# Designing a nanobody against an N-acetyltransferase

The target is an N-acetyltransferase from Ureibacillus thermophilus.

Target sequence: MFLGCMTMNKEVIVKINRLMLESMTDDEIRTLIMNASDLELKNAYSEMLDSCMNDVVNRVWYSPWKVVLGSSKEQIGSIGFKGTPINRSVKIGYNIDSPYEGNGYATEDGKGLIEWAFAQQDVLFIEAETAADNAASMRILEKLEFKPNGTREEGLRFIKEKIK

Starting nanobody, numbered sequentially rather than by an antibody scheme: QVQLQESGGGLVQAGGSLRLSCAVSGSLDSIYMMDWYRQAPGKQRELVASLTSRGRSNYADSVKGRFTITRDNAKNTVYLQMNSLKPEDTAVYYCHAGDFWFPGDKNALQYWGQGTQVTVSS

Co-folded model of the target and the binder:
């Protein structure tokens, strides 16, 4: 029996320590579109929803994921992928909402998503990108054991390889 | 790094057309959103059009049906076709690139061009 495979439309849930990572349903994404503060956010979430609806088998790679506290069920951030695997590699993005920063949650949710992604077929590398002046993000990537994937001057790209 | 250079602005009579170009240098692999903003004298900068890397576009209500954003990946260039121009379209137009998948994403990348003036005479 496949976890989360009874129907192709079911959300995926990853439980780790204090957190649950939950892929969003189509209706949750519609709510994000409705509540988005500007055209860029509306457009981005609309494309995510369109991708999910047009490629149901791969929806987990397009949808945002909620970062949820296991104890309270409160959403404290979001995480996810920037598309399906290409050349056995996926790109990740993440956010922890301001009230919850400084509790190690970004490192913890990153670990959980990374472990889940490496368990999927044909994922050997995970990539992340950040602005050169974003020291906090670089520190999180370092804690997650990502390595620079370029020179220090190009320090916008990072990569992690699956450990066999 | 990614750099953006706008061109194609100028003076045009009301009802006329212009096509703005935004030449992009550097890697686009990490860039999700390409956008056009405008700022008229004494007004706040406003989003005019946005285009995702997968081709979804969206427009401010004031320009819907008149403006079209497109991208030519081979030329690494984004365009804003502006038809049926009105005097109220007069503004400095800015090209913008960003990665906005998550609110508050601190690793989001943001890039701005220097702007190009569009003036629509009555």
């Amino acid at each position: 029996m496949f976890l989360g495979c009874m129907t192709m439309n079911k959300e995926v849930i990853v439980k780790i320590n204090r957190l649950m990572l939950e892929s969003m349903t189509d209706d949750e994404i519609r709510t994000l579109i409705m509540n988005a503060s500007d055209l860029e956010l509306k457009n981005a979430y609309s494309e995510m929803l369109d991708s999910c609806m047009n490629d149901v088998v791969n929806r987990v790679w397009y949808s945002p994921w909620k970062v949820v506290l296991g104890s309270s069920k409160e959403q404290i951030g979001s995480i996810g992928f920037k598309g399906t695997p290409i050349n056995r590699s996926v790109k990740i993005g993440y956010n922890i909402d301001s009230p919850y920063e400084g509790n190690g949650y970004a490192t913890e949710d990153g670990k959980g998503l990374i472990e889940w992604a490496f368990a999927q077929q044909d994922v050997l590398f995970i990539e992340a990108e950040t602005a050169a002046d974003n020291a906090a993000s670089m520190r999180i990537l370092e804690k997650l054991e990502f390595k620079p994937n370029g020179t220090r001057e190009e320090g916008l790209r990072f990569i992690k390889e699956k450990i066999k | 790094q990614v750099q953006l250079q706008e061109s194609g602005g100028g003076l045009v009579q009301a009802g006329g057309s212009l096509r703005l170009s935004c030449a992009v240098s550097g890697s686009l692999d990490s860039i999700y959103m390409m956008d056009w903003y405008r700022q008229a004298p004494g007004k706040q900068r406003e989003l005019v059009a946005s285009l995702t890397s997968r081709g979804r576009s969206n427009y401010a209500d004031s320009v819907k049906g008149r403006f079209t954003i497109t991208r030519d990946n081979a030329k690494n260039t984004v365009y804003l076709q502006m038809n049926s121009l009105k005097p109220e379209d007069t503004a400095v137009y800015y090209c913008h690139a960003g990665d906005f998948w998550f609110p508050g994403d601190k690793n989001a990348l943001q890039y701005w061009g220097q702007g190009t003036q569009v003036t629509v005479s009555s």

All structures and outcomes here are computed predictions, and none has been measured.

## Step 1: Position 104

Mutating glycine 104 to asparagine in the binder likely leaves it on par with the starting design. This CDR3 glycine only grazes the target's Asn95, while asparagine forms a backbone hydrogen bond with it. Small packing losses at binder Met33 and Phe102 may offset that bond. The starting design remains the current lead.

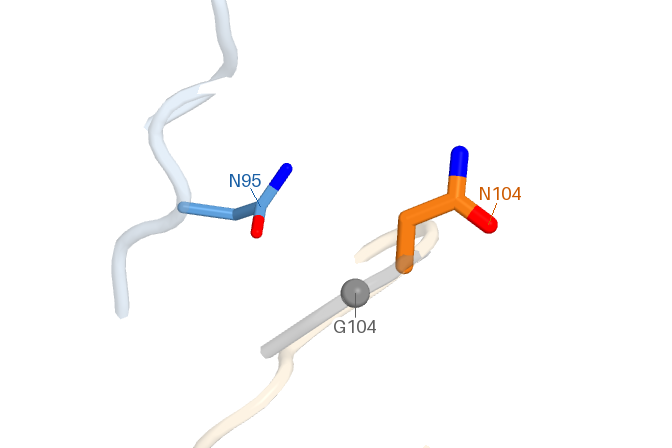
Glycine 104 to asparagine beside target Asn95, with the old side chain gray, the new one orange and target residues blue. Each close-up shows one of several predicted models, with close polar atoms joined by dashes; the text follows the consensus of the predictions, so the two can differ.

## Step 2: Position 52

Threonine 52 to valine: a far worse binder, by prediction. In CDR2, threonine rests against the target's helical Asn43 and Glu47 and hydrogen bonds to Glu47. Valine is similar in shape but has a methyl in place of the hydroxyl. The missing bond is a plausible cause, although the variant yields no reliable pose to inspect.

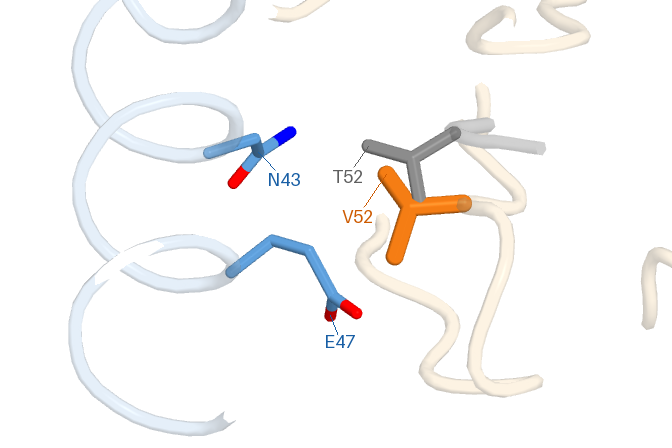
Threonine 52 to valine, with target Asn43 and Glu47.

## Step 3: Position 53

When serine 53 is mutated to arginine, the modelled complex is about as tight as before. Both CDR2 residues hardly reach the target's Glu47, so the added positive charge finds no steady partner. Serine stays.

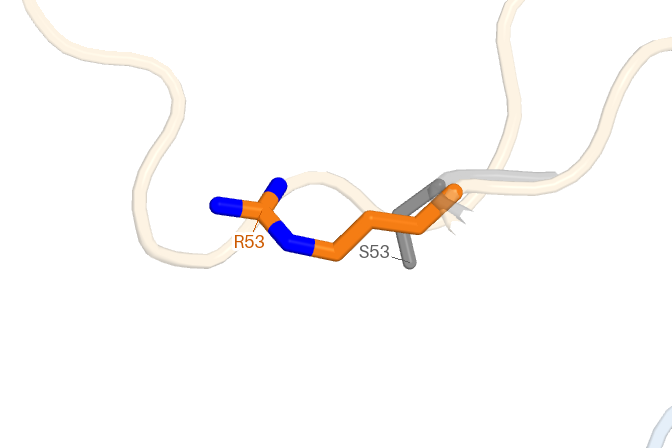
Serine 53 to arginine, with no target residue near enough to draw.

## Step 4: Positions 52, 99 and 104

Combining threonine 52 to glutamate, aspartate 99 to isoleucine and glycine 104 to asparagine is a large predicted loss for binding. No dependable pose emerges. Glutamate would put a negative charge beside target Glu47, and isoleucine cannot keep the salt bridge from binder Asp99 to target Lys82. Since Asn104 alone is neutral, suspicion falls on the other two mutations.

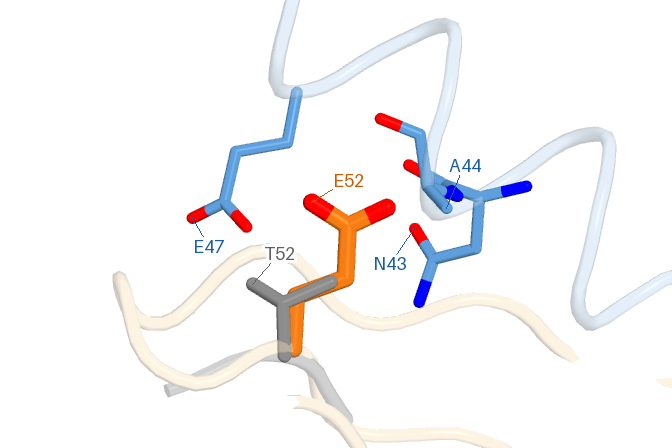
Threonine 52 to glutamate, laid onto the earlier design's pose, with target Asn43, Ala44 and Glu47.

## Step 5: Position 51

With leucine 51 to glutamine, the binder is predicted to be level with the current lead. Either CDR2 side chain has only marginal contact with target Asn43. Binder Asn107 picks up a hydrogen bond to target Ser137 without evident benefit, and the mutation is not kept.

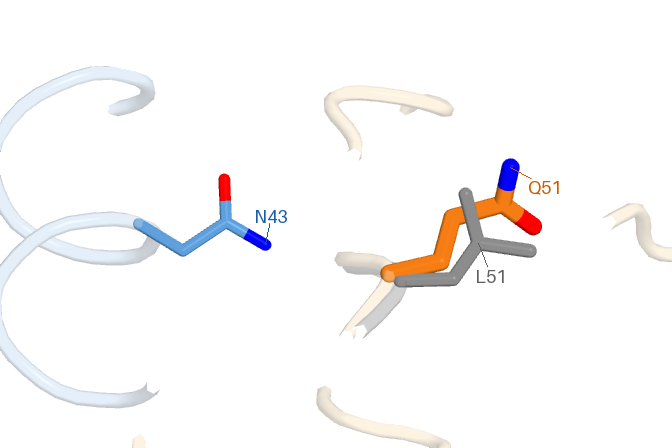
Leucine 51 to glutamine near target Asn43.

## Step 6: Position 111

Tyrosine 111 to phenylalanine: essentially no change in computed binding. Neither ring holds a lasting contact with the target from this end of CDR3, so removing the hydroxyl appears to cost nothing. Tyrosine stays.

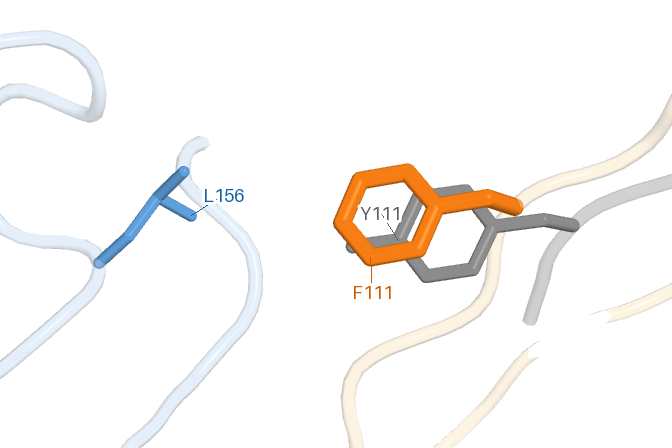
Tyrosine 111 to phenylalanine, with target Leu156.

## Step 7: Positions 56, 58 and 106

When arginine 56 to histidine, asparagine 58 to leucine and lysine 106 to arginine are introduced, the predicted complex is tighter. All three carry forward in the new current lead.

In CDR2, His56 keeps arginine's backbone hydrogen bond to target Asn43, adds hydrogen bonds to target Asn43 and Asp50, and lies along that helix at Ser46, Glu47 and Asp50. Where binder Asn58 meets only target Asn43, leucine also reaches Leu39 and Lys42, whose aliphatic carbons plausibly suit a nonpolar neighbor. In CDR3, Arg106 gives up lysine's salt bridge to target Glu101 and backbone bond to target Asn134.

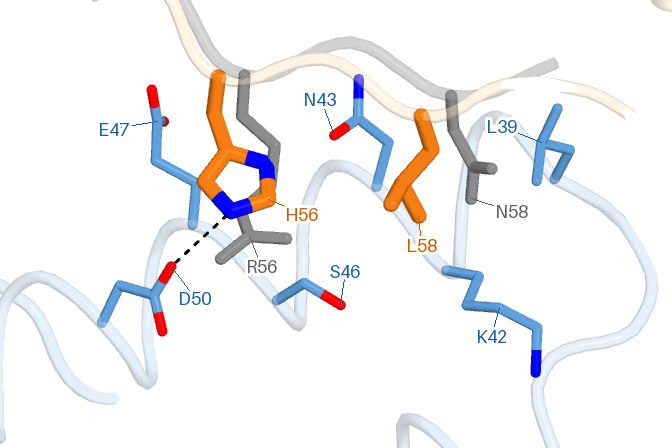
Arginine 56 to histidine and asparagine 58 to leucine, with target Leu39, Lys42, Asn43, Ser46, Glu47 and Asp50.

## Step 8: Position 106

Reverting arginine 106 to lysine is predicted to be binding-neutral. Lysine restores the salt bridge to target Glu101, which therefore seems to add little. This points to His56 and Leu58 as the source of the previous gain, without separating their shares. The current lead keeps Arg106.

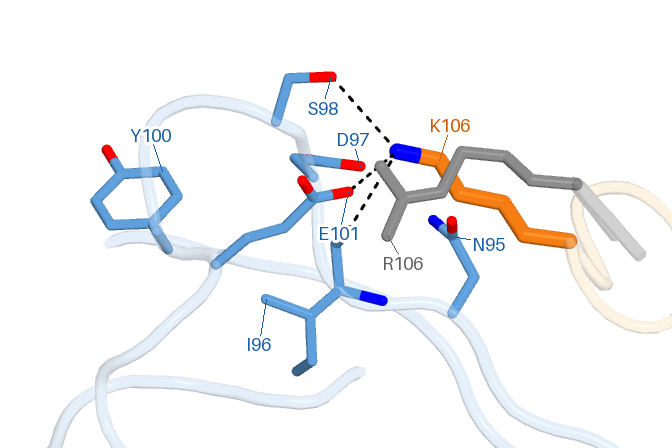
Arginine 106 to lysine, with target residues including Asp97, Tyr100 and Glu101.

## Step 9: Positions 54, 57 and 107

Arginine 54 to aspartate, serine 57 to glycine and asparagine 107 to methionine give what is expected to be a far poorer binder than the current lead. Binder Arg54 forms a salt bridge with target Glu47 and a hydrogen bond to the backbone of target Lys82. Aspartate loses both and may be repelled by the glutamate, while Gly57 loses a faint contact with target Asn43.

Unlike the loosely engaged asparagine, binder Met107 nestles among target residues including Ile92, Tyr94 and Leu141. However, the pose shifts, and the new hydrophobic contacts do not rescue the combination.

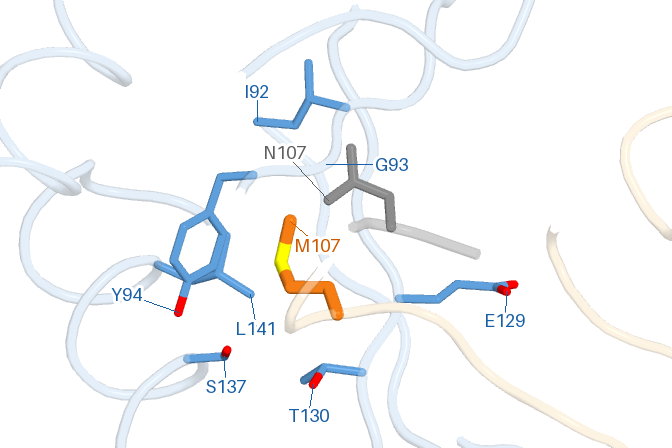
Asparagine 107 to methionine, with the old binder laid onto the new pose, near target Ile92, Tyr94, Thr130 and Leu141.

## Step 10: Position 98

Glycine 98 to arginine: a better predicted binder. Glycine offers the target no steady contact from the base of CDR3, whereas arginine lies against target Glu40 and forms a salt bridge. That glutamate is also near binder Asp35, so the positive charge may ease their repulsion. Elsewhere, binder Arg106 gains a salt bridge to target Glu101 and binder Arg54 loses its bridge to target Glu47. This variant becomes the current lead.

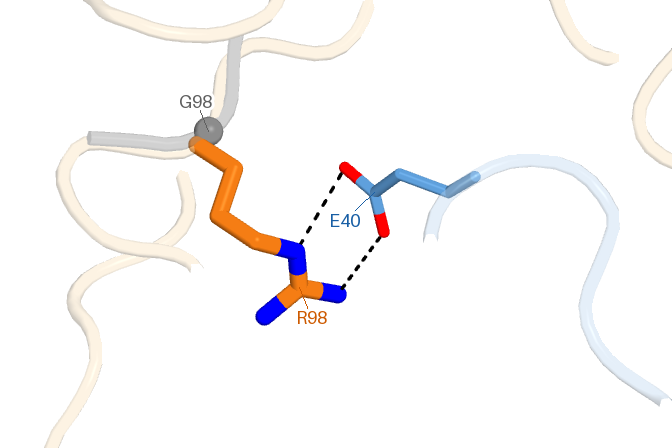
Glycine 98 to arginine beside target Glu40.

## Step 11: Position 33

When methionine 33 is mutated to phenylalanine, the modelled complex is weaker. The CDR1 ring keeps methionine's contact with target Glu40 and adds Ala44, but binder His56 stops resting against target Asp50. A rigid ring may fit this helix less comfortably than a flexible chain, though the contacts do not settle it. Methionine stays.

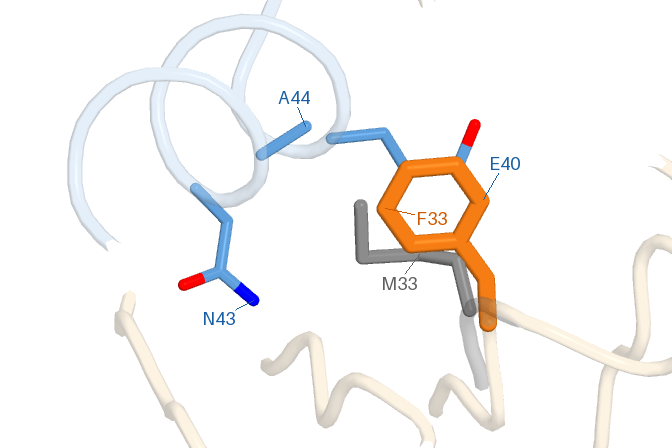
Methionine 33 to phenylalanine, with target Glu40, Asn43 and Ala44.

## Step 12: Position 57

Serine 57 to arginine is a computed loss for binding. Both residues merely brush target Asn43, so the effect may be indirect. The neighboring binder His56 loses its hydrogen bond to target Asp50, and binder Ser27 loses its backbone bond to target Glu153, although binder Arg54 regains its salt bridge to target Glu47. The mutation is dropped.

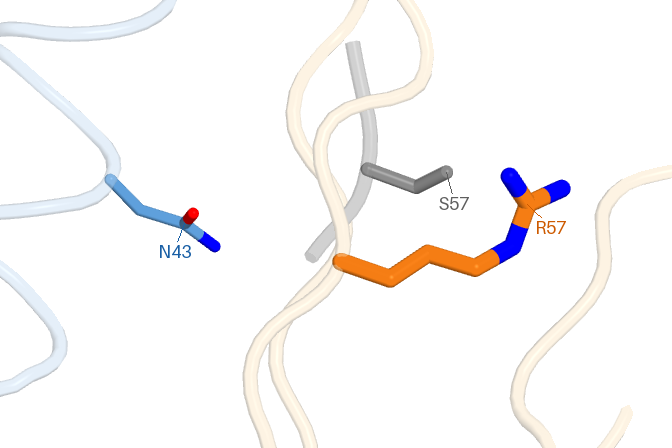
Serine 57 to arginine near target Asn43.

## Step 13: Positions 27, 102 and 107

With serine 27 to alanine, phenylalanine 102 to tryptophan and asparagine 107 to threonine, the binder is predicted to be much poorer than the current lead. Alanine loses serine's hydrogen bonds to target Arg152 and Glu153. Binder Phe102 covers target Ile79, Gly80 and Gly93; the bulkier tryptophan leaves Gly93 and spreads to Met48, Ser78 and Tyr94. Threonine trades target Asn134 for Lys82 and Tyr94.

Binder Met33, Asp35 and Ser50 also lose contacts with the target helix, suggesting a disturbed fit that cannot be assigned to one mutation.

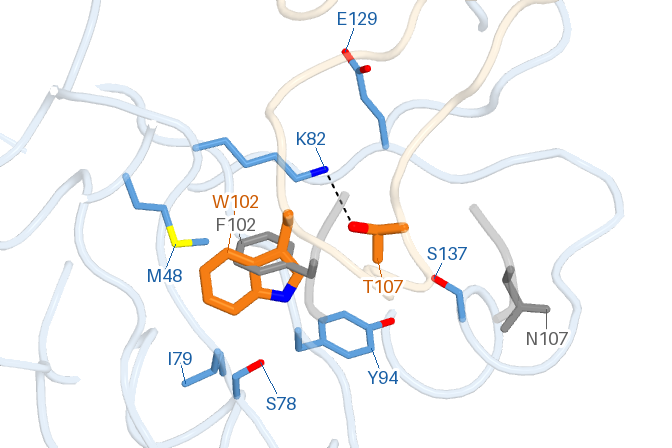
Phenylalanine 102 to tryptophan and asparagine 107 to threonine, with target Met48, Ser78, Ile79, Lys82 and Tyr94.

## Step 14: Positions 32, 56 and 102

Tyrosine 32 to phenylalanine, histidine 56 to tyrosine and phenylalanine 102 to proline: a worse binder, as modelled. Lacking the hydroxyl, binder Phe32 loses the hydrogen bond to target Glu47 and meets Glu154 instead. Binder Tyr56 retains histidine's packing and backbone bond but not its other hydrogen bonds to target Asn43 and Asp50. Proline gives up the aromatic contact with the target's strands. Any of these losses could contribute.

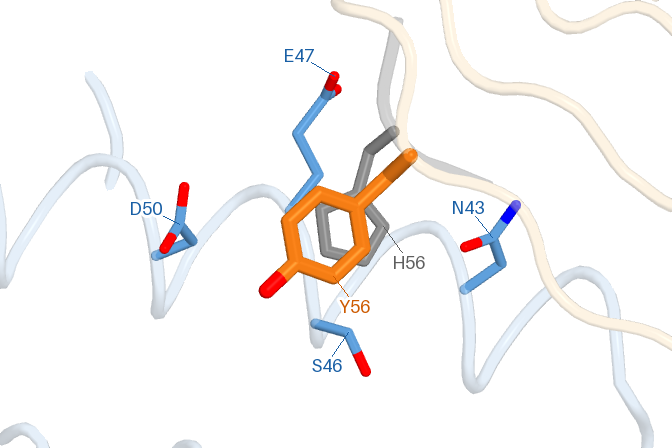
Histidine 56 to tyrosine, with target Asn43, Ser46, Glu47 and Asp50.

## Step 15: Positions 30, 102 and 103

When serine 30 to methionine, phenylalanine 102 to leucine and proline 103 to arginine are introduced, the complex is expected to be weaker. Methionine loses serine's contact with target Arg152, and leucine holds target Ile79 and Gly93 but not Gly80. Arginine forms a salt bridge to target Asp97 in place of proline's packing against Tyr45 and backbone bond to Asn95. CDR3 may also lose useful rigidity, but the mutations are not tested separately.

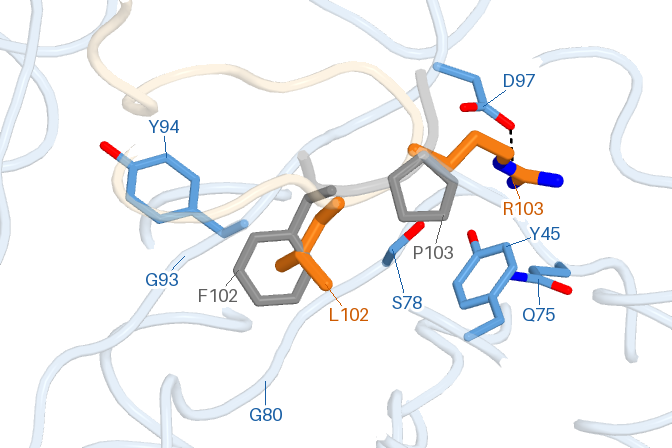
Phenylalanine 102 to leucine and proline 103 to arginine, with target Tyr45, Gly80, Gly93 and Asp97.

## Step 16: Position 32

Tyrosine 32 to aspartate is a predicted gain for binding. This CDR1 position exchanges a hydrogen bond to target Glu47 for a salt bridge to target Lys82, a positive charge within a largely acidic site. Binder Trp101 gains a backbone hydrogen bond to the same lysine, and binder Gln1 bonds to target Glu154. Pairing the lysine may help CDR3 settle beside it. The mutation is kept.

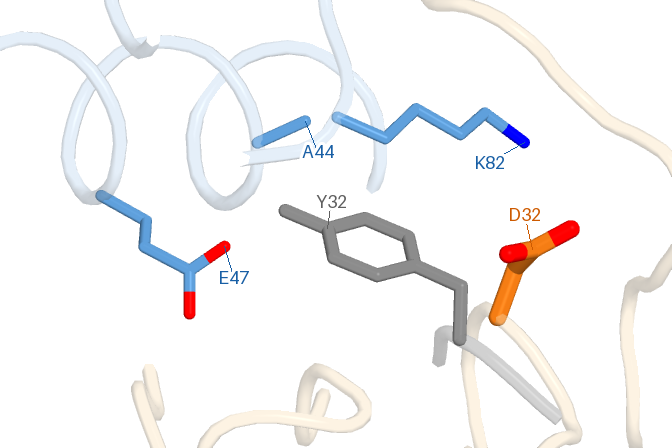
Tyrosine 32 to aspartate, with target Ala44, Glu47 and Lys82.

## The resulting design

The best design is that of step 16, predicted to bind far better than the start. It carries tyrosine 32 to aspartate, arginine 56 to histidine, asparagine 58 to leucine, glycine 98 to arginine and the apparently neutral lysine 106 to arginine.

Final sequence: QVQLQESGGGLVQAGGSLRLSCAVSGSLDSIDMMDWYRQAPGKQRELVASLTSRGHSLYADSVKGRFTITRDNAKNTVYLQMNSLKPEDTAVYYCHARDFWFPGDRNALQYWGQGTQVTVSS

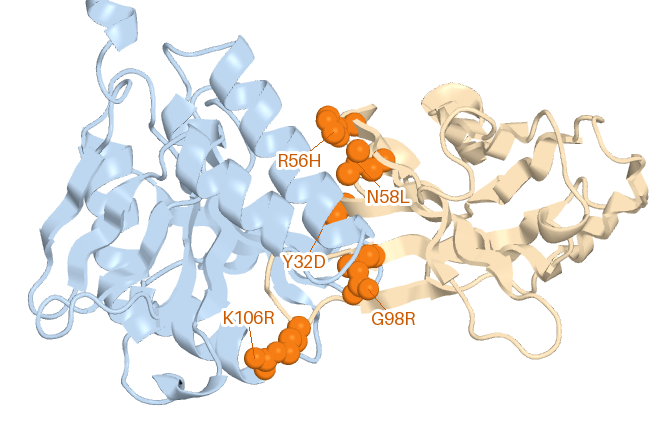
The final complex, with the target pale blue, the binder pale orange and side chains that differ from the start as orange spheres.

## What this target wants from a binder

Along the target helix from Leu39 to Asp50, the predictions favor a CDR2 that combines hydrogen bonding with nonpolar packing: a small hydroxyl side chain at 52 for target Glu47, and histidine at 56 paired with leucine at 58. They also favor charges with a specific partner, positive at binder 98 for target Glu40 and negative at binder 32 for target Lys82.

Binder Phe102 lies on the target's strands at Gly80 and Gly93, with binder Pro103 against target Tyr45. Both look worth retaining, as does binder Arg54, although their replacements fare worse only in combinations and are never tried alone.

The predictions disfavor valine at binder position 52, phenylalanine at 33 and arginine at 57, and are indifferent to the single mutations tried at 51, 53, 104, 106 and 111. Be wary of extra bulk that gains local contacts while loosening the hold on the target helix.